Side-chain replacements in a minibinder against a YD repeat protein

The target is a YD repeat protein from Alphaproteobacteria.

Target sequence: MTPQTKQDCRYFLSYSGVKLPINLVSPLDPEALANRNTYIRAWFDARERLIRFEKLVYGEIELVHCYDYDDDGVLRRAAITMLDEEPVYVSFDQASSDAPAA

Starting binder sequence: SKMSAKELMELIEEELEKGNFEKIKELILNYIKEYSKEELKKHAIIYADHLEKLFEEMIKRGEYTEFVYKLVKLLGVKRFERKFLPR

Predicted complex (target, then binder):
């Protein structure tokens, strides 16, 4: 499920670390996209929490992460979809959970 | 309790920076003993970009190429199979 693009999203070159939600780095202005084959577009909620990103490679969406938070801002679920694969759903126990078991 | 996928990836990143590929192989071999094939595939999809970079580095070393091929076959992730296996 792709939300409205362009007006509602921010762009990034990459991400760092192994933590979920992913730490997106190297923000890009939309003008910079024309010169790149690989980039990330991302959406944030009203509290500035990352709720979805899409990694594009040569115009194809190769990877999607969707994140769901509880009322306290704690990450509770992630849905990860890689091109040609079934979605992977991840649940997080309490606030102290690291990368979860599937 | 068994090591999480995140803990494994943190250790792998640390050892990769040091160039300790034999340790990385050992960490992975111990990790795969603790999970089902289905769980391993899910973990690999979560960290696919990190693993892809790792596999590239291990193949550059030459002596880990067969290990990478066996691991990619075990995981069953189509992106890895297309990139790292013949056919």
């Amino acid at each position: 499920m792709t939300p409205q693009t362009k007006q509602d999203c921010r762009y990034f070159l990459s991400y760092s670390g192994v933590k979920l939600p992913i730490n997106l780095v190297s923000p890009l202005d939309p003008e910079a996209l024309a010169n790149r084959n690989t980039y990330i577009r991302a959406w944030f909620d009203a509290r500035e929490r990352l709720i979805r990103f899409e990694k594009l490679v040569y115009g194809e969406i190769e990877l999607v992460h969707c994140y769901d938070y509880d009322d306290d801002g704690v990450l509770r679920r992630a849905a990860i979809t890689m091109l040609d694969e079934e979605p992977v759903y991840v649940s997080f126990d309490q606030a102290s959970s690291d990368a979860p078991a599937a | 309790s068994k090591m999480s996928a995140k803990e494994l990836m943190e250790l792998i990143e640390e050892e990769l920076e040091k160039g300790n590929f034999e340790k990385i192989k050992e960490l992975i071999l111990n990790y795969i003993k603790e999970y089902s094939k289905e769980e391993l595939k899910k973990h690999a999809i979560i960290y696919a970009d990190h693993l892809e970079k790792l596999f590239e580095e291990m193949i550059k070393r030459g002596e880990y190429t067969e290990f990478v091929y066996k691991l990619v076959k075990l995981l069953g992730v189509k992106r890895f199979e297309r990139k790292f296996l013949p056919r």

All structures and outcomes here are computed rather than measured, with each effect resting on how a prediction model rates the interface.

The first step makes the replacement E10Y in the binder's first helix. It is predicted to be harmless but brings no gain, so the starting design remains the incumbent, the best design so far. E10 rests against target V18, whereas the tyrosine only grazes it, and binder H50 also loses its contact with that valine. Neither contact appears essential.

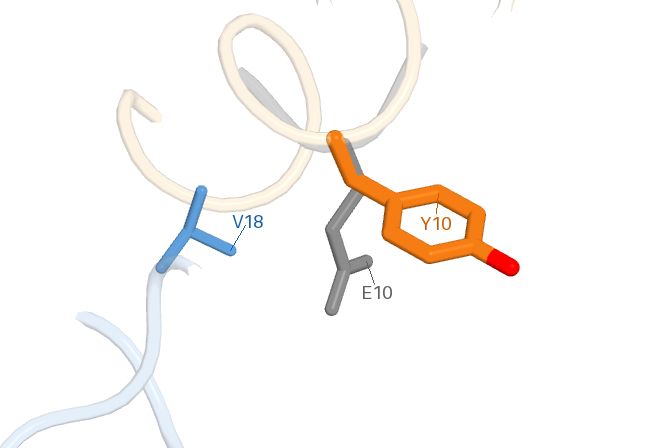
E10Y beside target V18, with the old side chain in gray, the new one in orange and the target in blue. Here and below, any dashes link polar atoms that lie close in one sampled model; the text follows the consensus of the predictions, so the two can differ.

Step two combines L74K in helix 4 with V77L in the following loop. The pair is predicted to be helpful, and both replacements enter the incumbent. Position 74 has no stable target contact with either side chain. V77 hardly reaches target M82 and E85, while leucine, one carbon larger, packs against both, although binder A48 loses its contact with M82. Better filling of this space is a plausible cause, but this step cannot separate the two replacements.

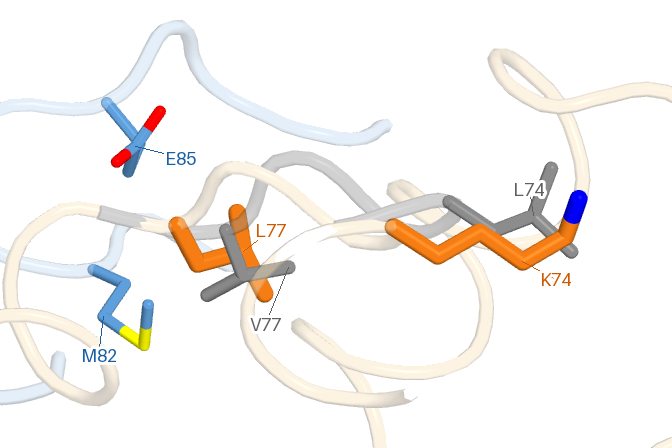
V77L and L74K, shown with target M82 and E85.

Next come I46F in helix 3 and R79Y in helix 5, which together are predicted to be very harmful and are dropped. In the incumbent, I46 sits against the target's strand residues I80, V88 and V90. Binder R79 lies against target M82 and forms a salt bridge with E62, though it is also near the positive K55. The variant cannot be placed on the target with confidence. An aromatic ring may crowd the hydrophobic patch, the loss of the arginine's charge may matter, or both.

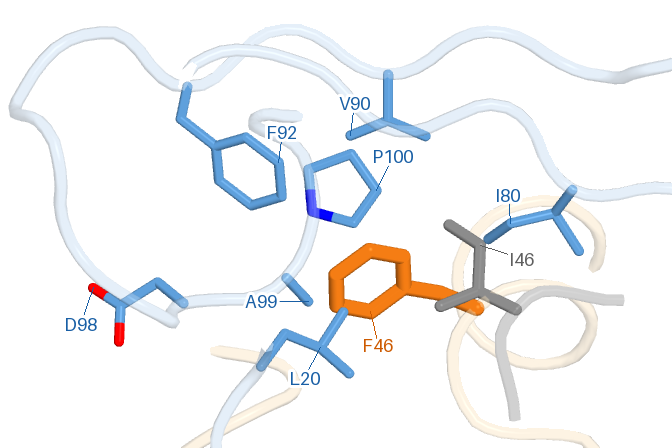
I46F, shown with target residues including L20, I80, V90 and F92.

Step four pairs E17K in helix 1 with M58F in helix 3, and the predicted effect is neutral. Neither position holds a lasting contact with the target before or after, which may be why a charge reversal and a new ring make so little difference. The incumbent stays.

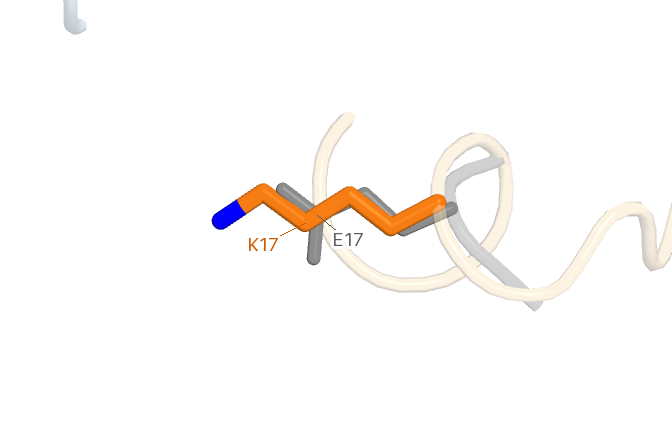
E17K, with no target residue near enough to draw.

Step five, Y47A in helix 3, is predicted to be strongly harmful and is not kept. The tyrosine leans on target V18 and hydrogen bonds to its backbone. With alanine, which has neither ring nor hydroxyl, the model finds no reliable arrangement of the complex. Because this replacement comes alone, it marks Y47 as important, probably as a support for the target loop that carries V18.

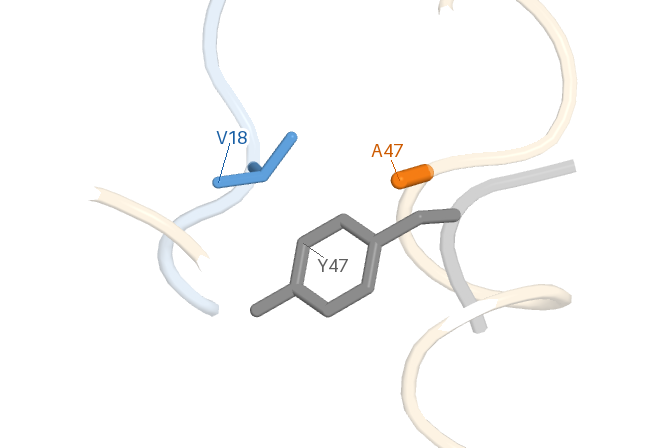
Y47A next to target V18.

M3I, in the loop at the start of the binder, is predicted to be harmless. Neither methionine nor isoleucine engages the target consistently. A salt bridge between binder K6 and target D98 disappears at no evident cost, suggesting that it contributes little. With nothing gained, the incumbent keeps M3.

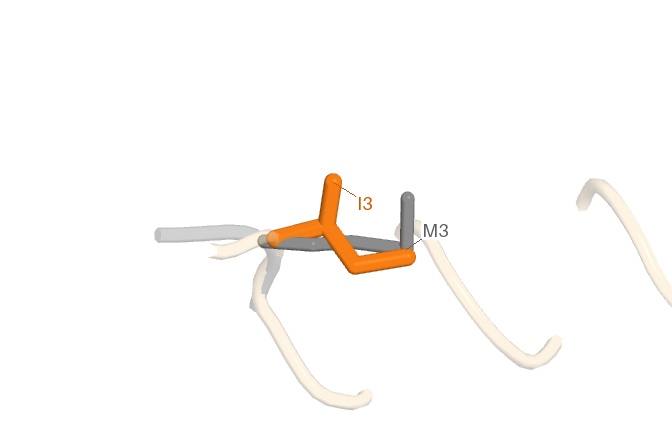
M3I, with no target residue in drawing range.

Step seven joins Y47N with K78H in helix 5. The combination is predicted to be very harmful and is set aside. The short asparagine scarcely reaches target V18 and lacks the tyrosine's hydrogen bond to it. At binder position 78, histidine trades a hydrogen bond to the backbone of target D84 for packing, keeps its own backbone bond to E85 and adds a further hydrogen bond to that glutamate. Given the Y47A result, the missing ring is the likelier cause, though K78H may share the blame.

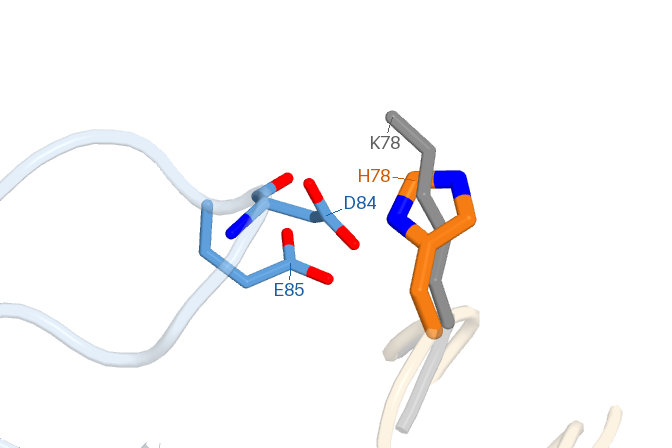
K78H with target D84 and E85.

Step eight tries I46Y alone. The prediction is again severely harmful, so isoleucine stays. Where I46 fits against target I80, V88 and V90, tyrosine leaves the binder without a dependable placement. There are thus no new contacts to interpret, but the patch seems ill suited to a large ring. That would also fit the earlier variant containing I46F.

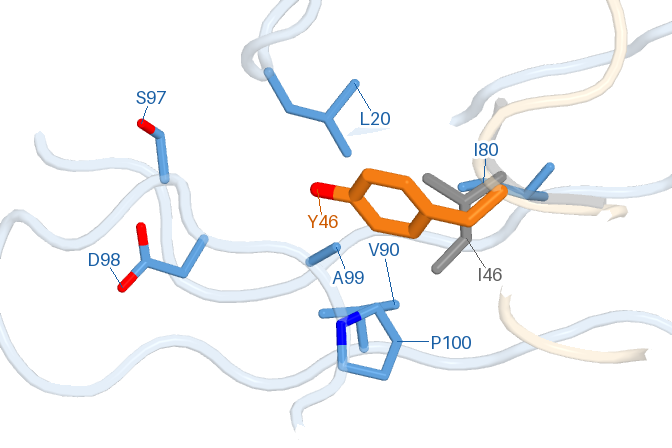
I46Y with target L20, I80, V90 and the stretch from S97 to P100.

K42L and I46L, a turn apart on helix 3, make up step nine. They are predicted to be highly harmful, and neither is retained. K42 lies against target V88, beside the patch covered by I46, and with the two leucines the binding geometry becomes uncertain. Leucine matches isoleucine in size but branches farther from the backbone, so position 46 may need a particular shape as well as hydrophobicity. The loss of K42 could equally be responsible.

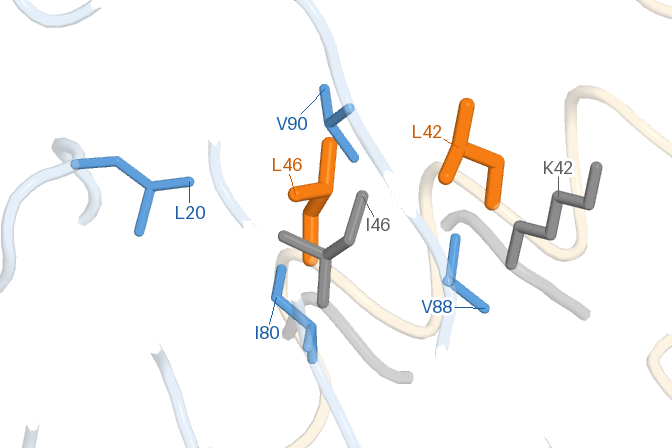
I46L and K42L with target L20, I80, V88 and V90.

Step ten introduces G19K in a binder loop and I59K in helix 3. This pair is predicted to be helpful and is carried forward. Neither position makes a steady contact with the target, before or after. Elsewhere, binder A48 and F80 settle against target M82, and binder R79 is no longer close to the like charge of target K55. The lysines may subtly shift how the binder sits, but no direct contact explains the gain, and neither can be credited alone.

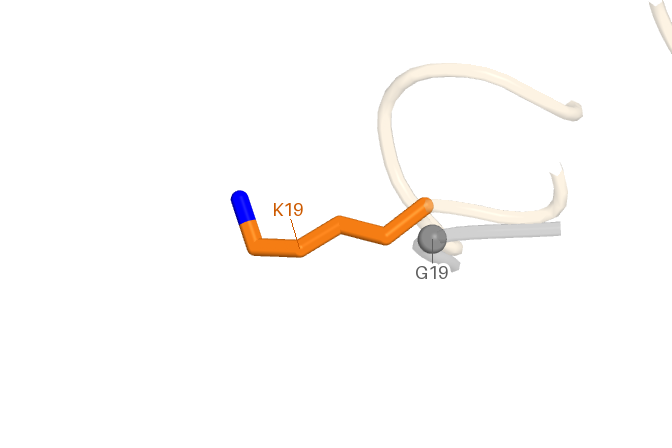
Binder G19K, with no target residue close enough to show.

In step eleven, H43L in helix 3 is predicted to be harmful, leaving the incumbent unchanged. Neither side chain has a stable contact with the target. With leucine, however, binder A48 parts from target M82, binder H50 parts from target V18, and binder R79 is again near target K55. The effect looks indirect, perhaps arising from how helix 3 is seated.

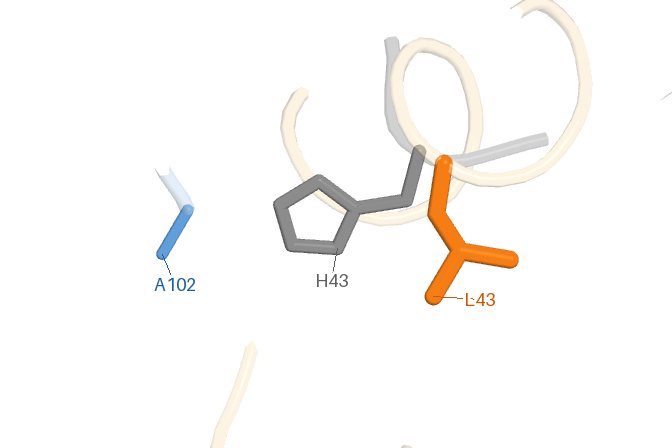
H43L, shown with target A102.

Step twelve, L77V, restores the starting residue at position 77. It is predicted to be very harmful, so leucine remains. Valine still meets target M82 but no longer packs against E85, and neighboring binder K78 loses its packing against target D84. Since K74 is still present, this reversal isolates position 77 and supports V77L as the useful part of step two. Leucine's extra reach appears to hold this part of the binder against the target loop.

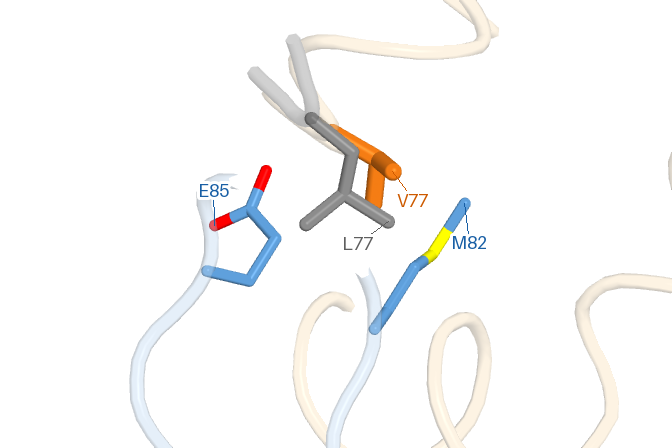
L77V beside target M82 and E85.

Step thirteen reverses a charge in helix 1 with K6E. The replacement is predicted to be helpful and joins the incumbent. The old lysine pairs with target D98 but also lies against target K19, another positive residue. Glutamate forms a salt bridge with that lysine instead, and binder E10 gains one with it too. A reasonable inference is that an acid at position 6 suits this neighborhood better than a base.

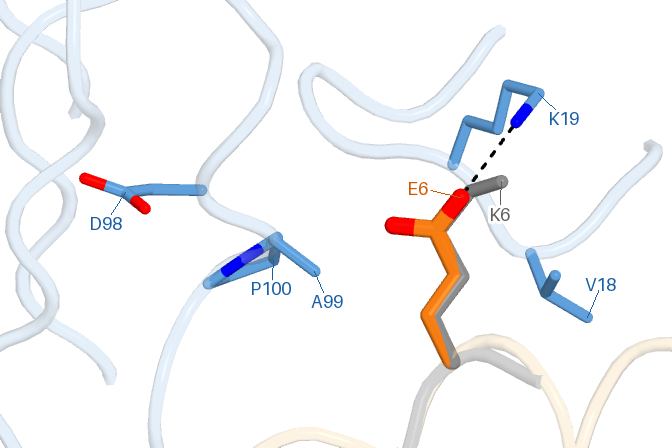
K6E with target V18, K19, D98, A99 and P100.

E10D and H43F follow in step fourteen. Together they are predicted to be harmful, and both are discarded. The shorter aspartate keeps contact with target V18 but loses the salt bridge to target K19, while F43 makes no lasting target contact. Among other shifts, binder K41 loses its salt bridge to target E85, and binder K53 its hydrogen bond to target Y15. The H43L result casts suspicion on H43F, although the pair leaves this unresolved.

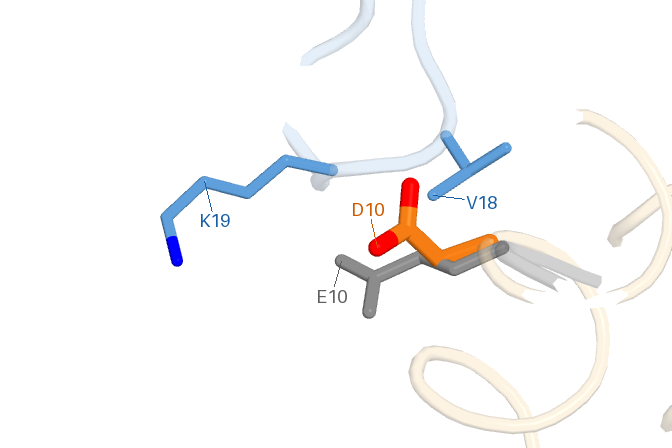
E10D next to target V18 and K19.

Step fifteen makes E10R alone, which is predicted to be harmless without displacing the incumbent. Arginine only brushes target V18, and the salt bridges from binder positions 6 and 10 to target K19 vanish. Meanwhile, binder E6 packs against that lysine and binder Y47 regains a hydrogen bond to the backbone of target V18. Either these contacts compensate or the bridges matter less than they seem to, a caution against crediting the benefit of K6E to salt bridges alone.

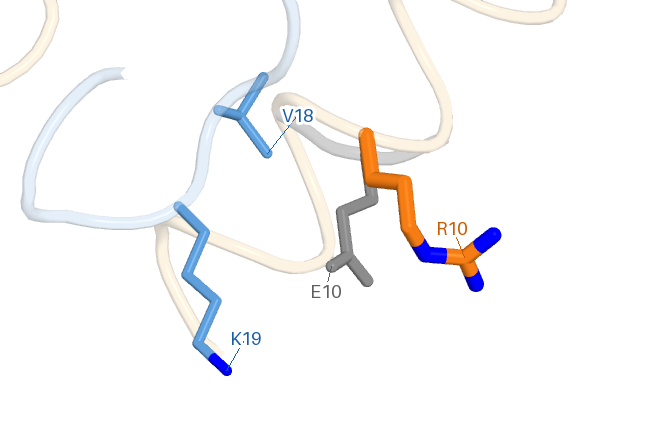
E10R next to target V18 and K19.

In step sixteen, I45S and Y47F are made together in helix 3. Their predicted effect is strongly harmful, and the incumbent stands. I45 nestles among target M82, E85 and V88, whereas the small, polar serine only skims the surface. Binder I46 also loses target V88, and binder F80 loses target M82. F47 still rests on target V18, so the contacts point toward I45S, though a cost from removing the tyrosine's hydroxyl cannot be excluded.

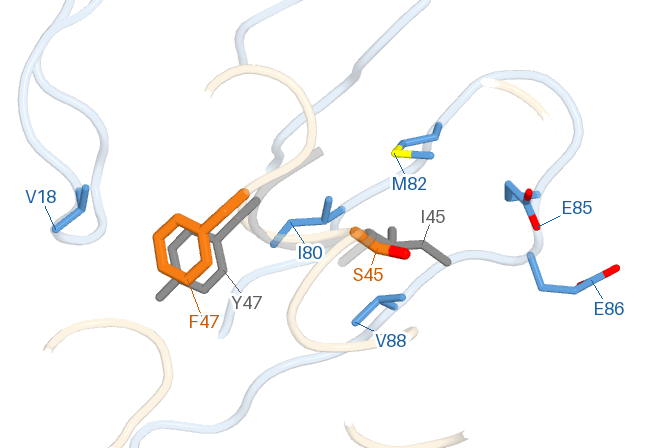
I45S and Y47F with target V18, I80, M82, E85, E86 and V88.

H50E, farther along helix 3, is predicted to be very harmful and is not adopted. The histidine packs against target Y15 and V18, hydrogen bonds to the backbone of G17, and bonds to Y15 through its own backbone. Glutamate retains only the V18 contact, and binder K53 also loses its hydrogen bond to target Y15. A ring that can both pack and donate a hydrogen bond seems to suit this loop in a way that a flexible acid cannot.

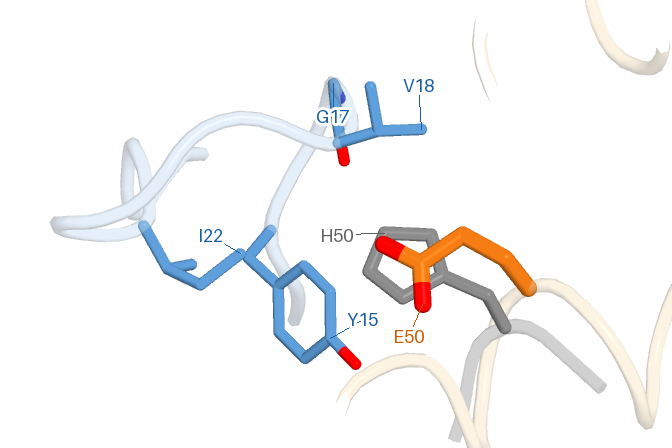
H50E with target Y15, G17, V18 and I22.

Step eighteen tries H43I, which is predicted to be harmful, so histidine is retained. Isoleucine has no steady target contact either, and the only change is a new hydrogen bond from binder R79 to the backbone of target E62. The contacts do not explain the loss. Still, every variant with a hydrophobic replacement at position 43 fares worse.

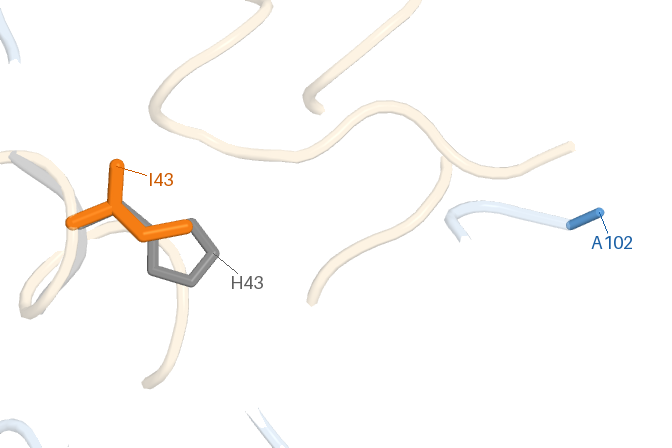
H43I, shown with target A102.

The best design overall is the incumbent from step thirteen, carrying K6E, G19K, I59K, L74K and V77L. Its interface is modelled with confidence and is predicted to be far better than that of the starting design.

Final binder sequence: SKMSAEELMELIEEELEKKNFEKIKELILNYIKEYSKEELKKHAIIYADHLEKLFEEMKKRGEYTEFVYKLVKKLGLKRFERKFLPR

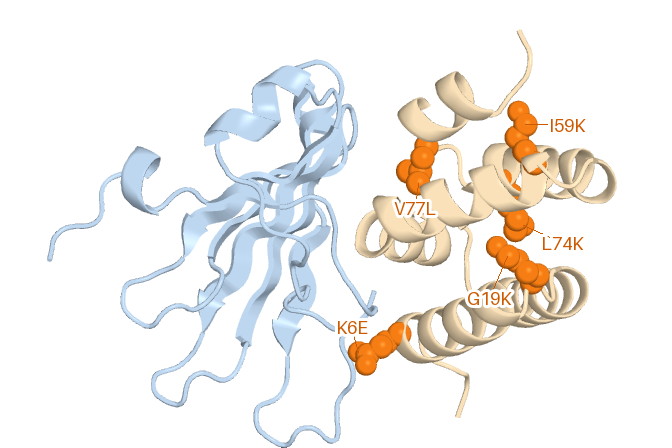
The whole final complex, with the target in pale blue, the binder in pale orange and side chains that differ from the start as orange spheres.

Against this target, the predictions favor a binder whose helix 3 spans the hydrophobic strand surface and the loop from Y15 to V18. On the strand side, they favor isoleucine at binder positions 45 and 46, covering target I80, M82, V88 and V90. On the loop side, they favor an aromatic ring at 47 against target V18, and histidine at 50 for packing and hydrogen bonding around target Y15 and G17. Outside that helix, position 77 does better with leucine's reach toward target M82 and E85, and position 6 with glutamate facing target K19.

The final model also pairs binder K41, D49, R79 and R82 with target E85, K55, E62 and D84, respectively, though none of these salt bridges is tested in isolation. Lysines at binder positions 19 and 59 are favored as a pair, while positions 3, 10, 17 and 58 tolerate some change. The predictions argue against aromatic rings at 46, small side chains at 47, glutamate at 50, valine at 77 and hydrophobic replacements for H43. On the weaker evidence of paired replacements, they also discourage serine at 45 and leucines at 42 and 46.